# Side-chain swaps in a minibinder against an ABM domain-containing protein

The binder covers a surface of helices and an adjoining loop on an ABM domain-containing protein from Alphaproteobacteria. Methionines, prolines and a phenylalanine lie there among several glutamates. All structures and effects on binding described here are computed by a prediction model, and none is measured at the bench.

Target sequence: MATDDVEFVAILTLRYMEPHLMGLAHDWVEQNAPAEIPGATRMRSFHIAPDRGMSIIWFESQEALDAQLPMIKEFQNMLAEKFQGRAETQKGVTSPNLQFGD

Starting binder, 80 residues: SSAARFINFLLELIKLGKSIDKILKIVAGYIKGGQNADETLSILREAIREAKREDPSYDAEEALRQVDALHEKVDRAEAQ

This is the structural model for those sequences.
């Protein structure tokens, strides 16, 4: 119920030089990512193009999101460095009047 | 294990040449997010010691001094 009112998200995108690098990066993440992100409640990952991935991480509060941004940015930068990619990290909060479904 | 993966993540950052300041911000975020401070800082100390074992030229003493400074700061905050 608390998350129904306002959601806080980190939006992570990474564009790779070549599509096969995305596959290698995802294999590496599966083995090496931190097992836990404090304050995170949900994560979903997407292949949005052959050479581009996107992840959305939901947080229980703005404070939780802000506390984890340093780790998120450095992990993304690590992937970009290892797999010849370009990383972007954005924050989002629920738009009060543009919500559908549950 | 969760601890082992976090140790490896921190070690990878050190091996990539990330400053201890950036790594301390990550660790502080975990503690602020509710992770046990002593356990989390112990994990960071283990990653630093492993970095020294892998690369004897790594200035682990300076890194550990900065971890000690964060630990004192966290202890003071928790005593309030």
């Amino acid at each position: 119920m608390a998350t129904d009112d306002v959601e806080f998200v980190a939006i992570l995108t990474l564009r790779y030089m070549e599509p096969h690098l995305m596959g290698l990066a995802h294999d590496w993440v599966e083995q090496n990512a931190p097992a836990e992100i404090p304050g995170a409640t949900r994560m979903r990952s997407f292949h949005i193009a052959p050479d581009r991935g996107m992840s959305i991480i939901w947080f229980e509060s703005q404070e939780a999101l802000d506390a984890q941004l340093p780790m998120i940015k450095e992990f993304q930068n690590m992937l970009a460095e290892k797999f010849q990619g370009r990383a972007e990290t954005q924050k989002g909060v629920t738009s009060p009047n543009l919500q559908f479904g549950d | 294990s969760s601890a082992a993966r976090f140790i490896n993540f921190l070690l990878e950052l050190i091996k990539l040449g990330k400053s201890i300041d950036k790594i301390l911000k990550i660790v502080a975020g975990y503690i602020k997010g509710g992770q046990n401070a002593d356990e989390t800082l112990s994990i960071l100390r283990e990653a630093i010691r492993e970095a020294k074992r892998e690369d004897p030229s790594y200035d682990a003493e300076e890194a550990l001094r900065q971890v000690d400074a964060l630990h004192e700061k966290v202890d003071r905050a928790e005593a309030q």

Each mutant is made from, and compared with, the working design, the best one so far. Swaps always refer to the binder.

## L13Y

Binder L13, in the first helix, rests against target M78. Tyrosine here is computed to be strongly unfavorable. The model cannot place the mutant reliably, perhaps because the ring is too large for the space beside the methionine. Leucine stays.

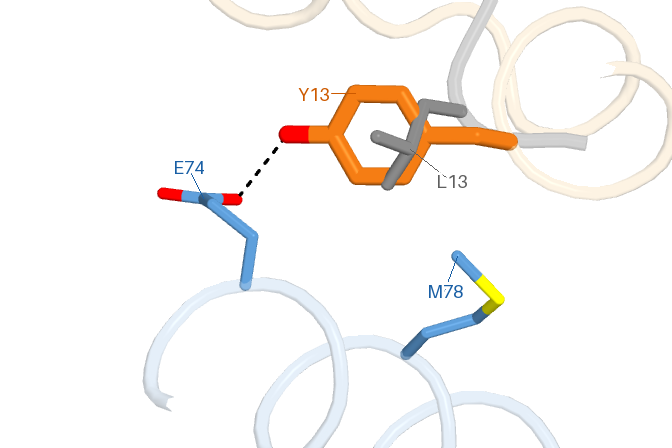
L13Y near target E74 and M78, with the old side chain gray, the new one orange and target residues blue. Throughout, dashed lines are the polar contacts of just the one model drawn; the text follows the consensus of the predictions, so the two can differ.

## F9L+E12K+K18E

Binder F9 lies against target P34, M71, F75 and M78. Binder E12 touches target M78 and forms a salt bridge with K82, while binder K18 pairs with target E74 and E81. By the model, this mutant is far less likely to bind, and it is discarded. Its position is uncertain. Shrinking the ring to leucine or turning either attraction into repulsion could be responsible.

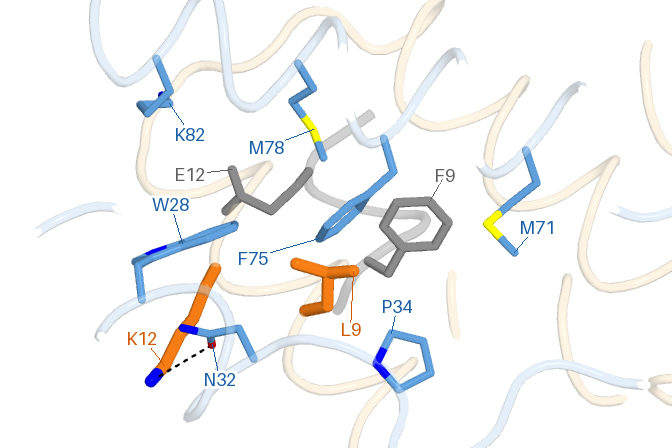
F9L and E12K near target P34, M71, F75, M78 and K82.

## K25E+Y30R+I43A

In the second helix, K25 touches target P70, and Y30 hydrogen-bonds to the target E36 backbone while contacting P38 and M71. Binder I43, in the third helix, has no steady target contact. The combination is computed to be favorable and becomes the working design.

E25 still meets target P70, and R30 keeps the backbone bond and M71 but leaves P38. Binder R5 gains contact with target Q31, and binder K18 with target E74. Arginine may suit this acidic surface, though no single swap can be credited.

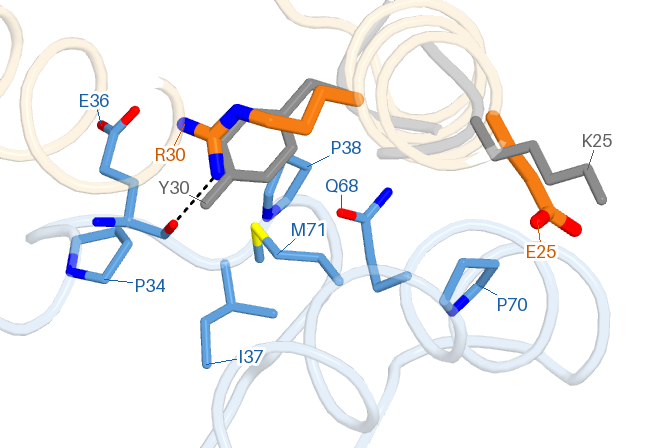
Y30R and K25E near target E36, P38, P70 and M71.

## E12F

Binder E12 contacts target M78 and pairs with K82. With phenylalanine, the mutant is less likely to bind, by the model, so glutamate stays. The ring touches both target residues but cannot form the salt bridge, and binder L13 loses M78. Nonpolar bulk seems a poor exchange for the charge pair.

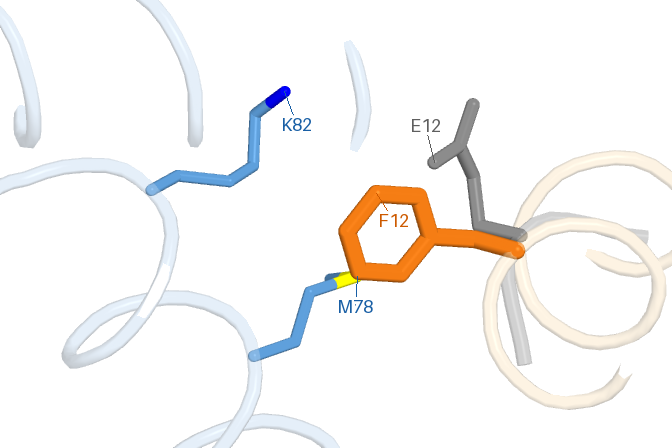
E12F beside target M78 and K82.

## R5Y+F9N

Binder R5, in the first helix, hydrogen-bonds to the backbone of target E30, Q31 and A33. Binder F9 touches target E74 as well as its original nonpolar partners. The pair of swaps is computed to be highly unfavorable and is dropped. No dependable arrangement emerges. Tyrosine probably cannot reproduce arginine's hydrogen bonds, and asparagine offers little to a greasy patch.

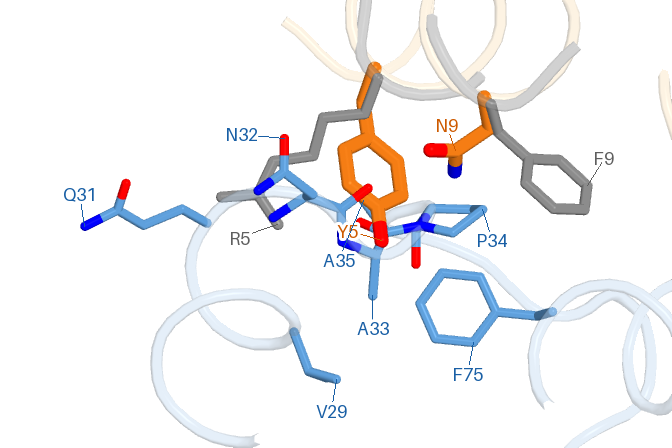
R5Y and F9N, laid onto the earlier design's pose, near target Q31, A33, P34 and F75.

## F9D+K22F+E25Q

These swaps replace F9 on the nonpolar patch, K22 against target E74, and E25 against target P70. The model rates the mutant much less likely to bind, and it is set aside. Its contacts cannot be trusted. Burying aspartate among methionines is a plausible cost, although the other swaps may contribute.

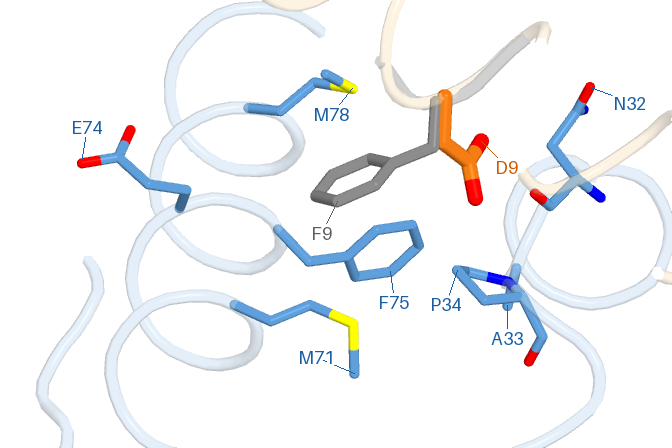
F9D, laid onto the earlier design's pose, near target P34, M71, F75 and M78.

## F9Y+R30G+Q35E

Alongside F9, this mutant changes R30, which binds the target E36 backbone and touches M71, and loop residue Q35, which hydrogen-bonds to target E36 and touches P38. It is computed to be very unfavorable and is not kept. Again the model finds no convincing placement. The added hydroxyl, the missing arginine side chain or a new negative charge near target E36 could each be to blame.

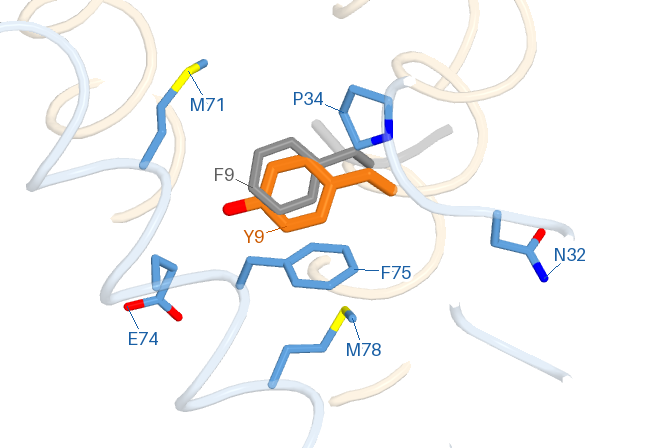
F9Y near target P34, M71, F75 and M78.

## L13M

In the working design, L13 touches target E74 and M78. Methionine makes binding less likely, by the model, and leucine is retained. M13 reaches the same partners, while binder E12 gains side-chain contact with target K82 and binder K18 loses its snug contact with target E74. Together with L13Y, this suggests that leucine's compact, branched shape fits better than a longer side chain.

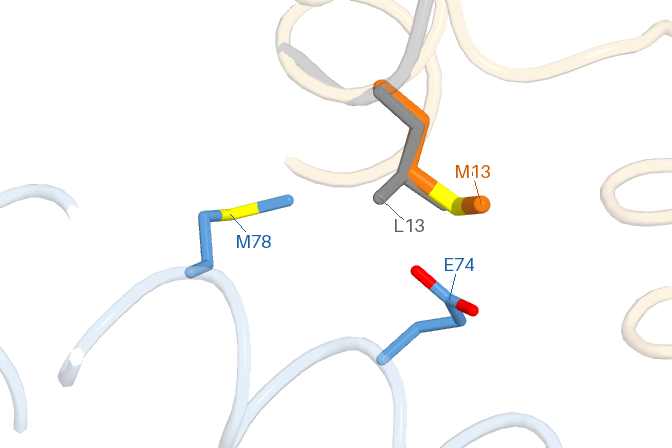
L13M beside target E74 and M78.

## I26F+G29A+Q35I

In the second helix, I26 sits against target P70, M71 and E74, and the G29 backbone hydrogen-bonds to target Q68. Binder Q35 meets target E36 and P38. These swaps are computed to be strongly unfavorable and are rejected.

F26 and A29 keep their partners, and I35 touches both of its own without the hydrogen bond. Binder R5 gains target A35 but loses its bond to Q31, and binder F6 reaches target P34. Binder K22 and E25 lose target E74 and P70, respectively, as though added bulk were displacing the second helix.

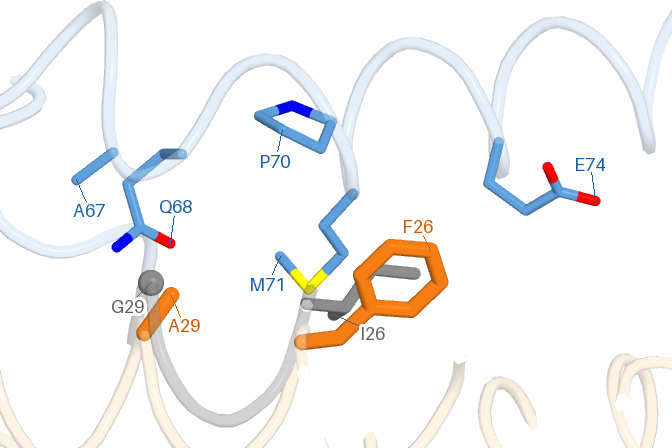
I26F and G29A near target Q68, P70, M71 and E74.

## Q35L

Binder Q35 hydrogen-bonds to target E36 and leans on P38. By the model, the leucine mutant is more likely to bind, and it becomes the working design. L35 keeps only target P38. A nonpolar partner for the proline ring seems worth more than the hydrogen bond, for which water may compete.

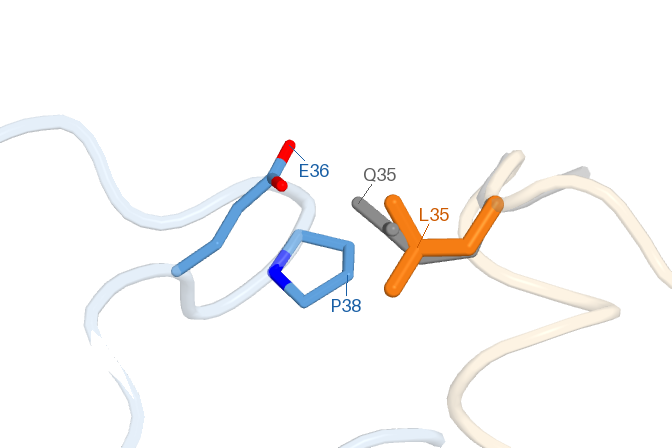
Q35L beside target E36 and P38.

## E78R

Binder E78, in the fourth helix, has no lasting contact with the target. Reversing its charge is computed to be about neutral, and the working design is unchanged. R78 also makes no steady contact, which probably explains the indifference.

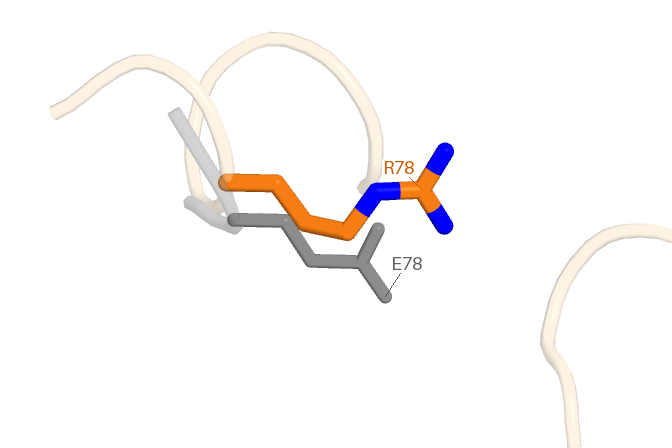
E78R, with no target residue close enough to be drawn.

## E12F+Y58F

Binder E12 still meets target M78 and K82, whereas loop residue Y58 makes no steady target contact. This mutant is far less likely to bind, by the model, and is discarded. F12 touches target M78 and E81, the salt bridge is gone, and binder L13 again loses M78. F58 remains off the interface. The contacts do not explain why the drop exceeds that of E12F alone, tested before Q35L was adopted.

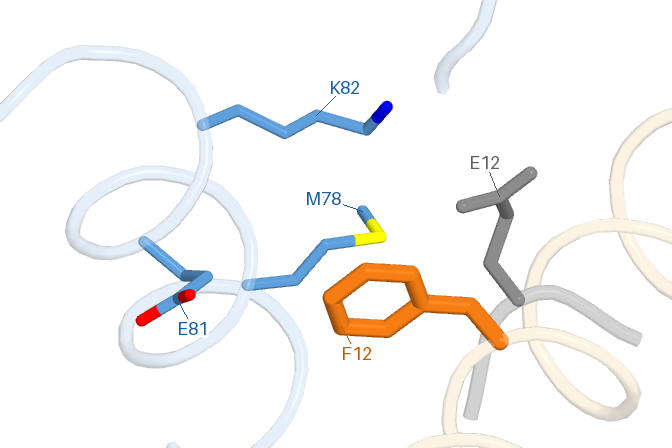
E12F near target M78, E81 and K82.

## E12I+E25L+G33S

Here E12 is swapped along with E25, which rests on target P70, and G33, which only grazes target P38 and Q68. The result is computed to be highly unfavorable and is not carried forward.

I12 contacts target W28 and M78, while L25 hardly reaches P70. S33 touches target P38 and hydrogen-bonds to Q68. These additions apparently fail to offset the losses, which again include the salt bridge to target K82.

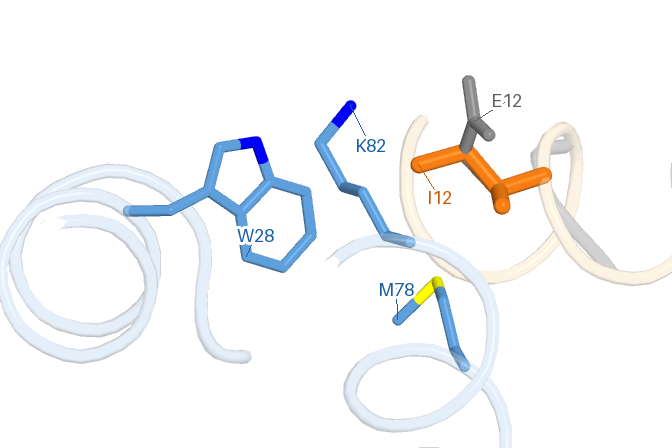
E12I near target W28, M78 and K82.

## L16D+K22I

Binder L16, in the first helix, touches target M78, and K22 lies against target E74. The model finds this mutant more likely to bind, and it becomes the working design. I22 keeps the contact with target E74, while D16 gives up M78 and sits near the like charge of target E81. The contacts do not explain the gain, and neither swap is tested alone.

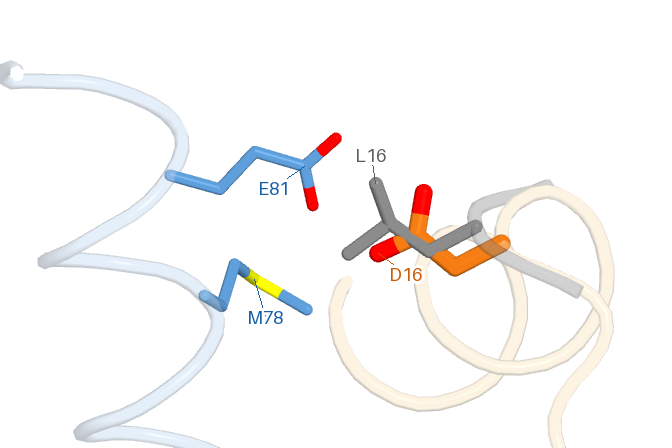
L16D near target M78 and E81.

## R30V

Binder R30 hydrogen-bonds to the target E36 backbone and touches M71. Valine is computed to be unfavorable, so arginine stays. V30 contacts target P38 and M71 but cannot make the bond, and binder R5 loses a contact with target A33. The position seems to need a long hydrogen-bond donor, which both tyrosine and arginine provide.

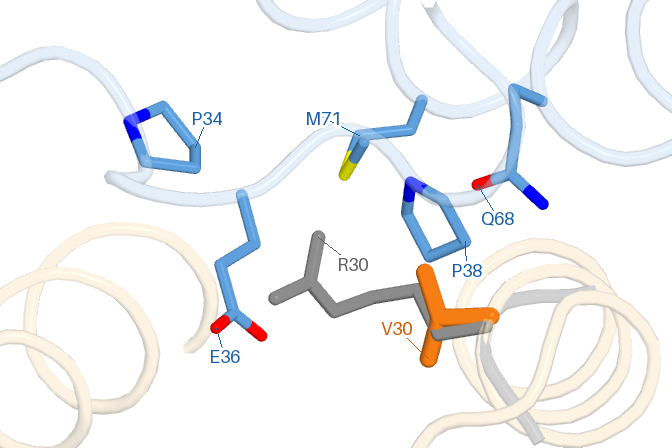
R30V near target E36, P38 and M71.

## D16E+G33P

Binder D16 lies near target E81, and G33 skims target P38 and Q68. Swapping both leaves the mutant less likely to bind, by the model, and it is dropped. E16 just brushes target M78, and P33 has no steady contact. Binder R30 shifts from target M71 to P38, which binder L35 loses. Proline may distort the end of the second helix, though its effect is not isolated.

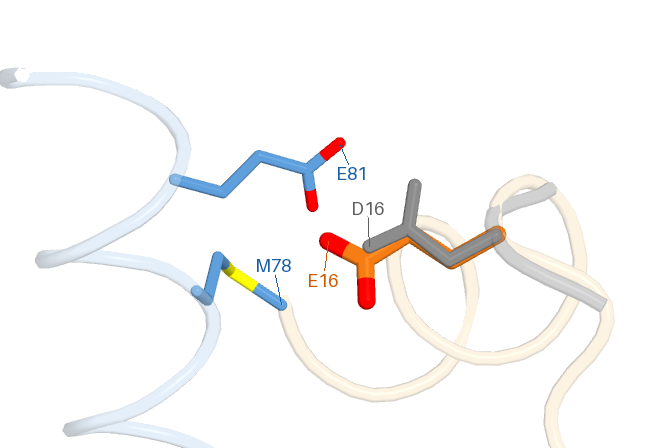
D16E near target M78 and E81.

## The resulting design

The best design carries L16D+K22I+K25E+Y30R+Q35L+I43A. By the model, it is far more likely to bind than the starting binder, and its interface is predicted with confidence.

Final sequence: SSAARFINFLLELIKDGKSIDIILEIVAGRIKGGLNADETLSALREAIREAKREDPSYDAEEALRQVDALHEKVDRAEAQ

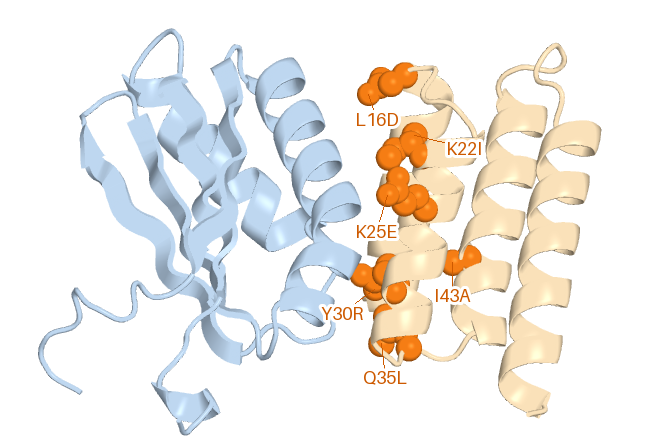
The final complex, target pale blue and binder pale orange, with side chains that differ from the start as orange spheres.

## What this target wants from a binder

The predictions favor a nonpolar center, with binder F9 against target P34, M71, F75 and M78, binder L13 on M78, and binder I26 on P70 and M71. Every mutant replacing F9 is computed to be strongly unfavorable, although each also carries other swaps.

Around this center, the favored design uses binder R5 and R30 to hydrogen-bond to the target backbone, and binder G29 lies close enough to bond with target Q68. Binder E12 and K18 form salt bridges with target K82 and E74, respectively, and leucine at binder position 35 covers target P38. The swaps at binder positions 16, 22, 25 and 43 are supported only in combination.

The predictions argue against longer side chains at binder position 13, nonpolar replacements at 12 and a short side chain at 30. More tentatively, they discourage added bulk at 26 and 29 and proline at 33.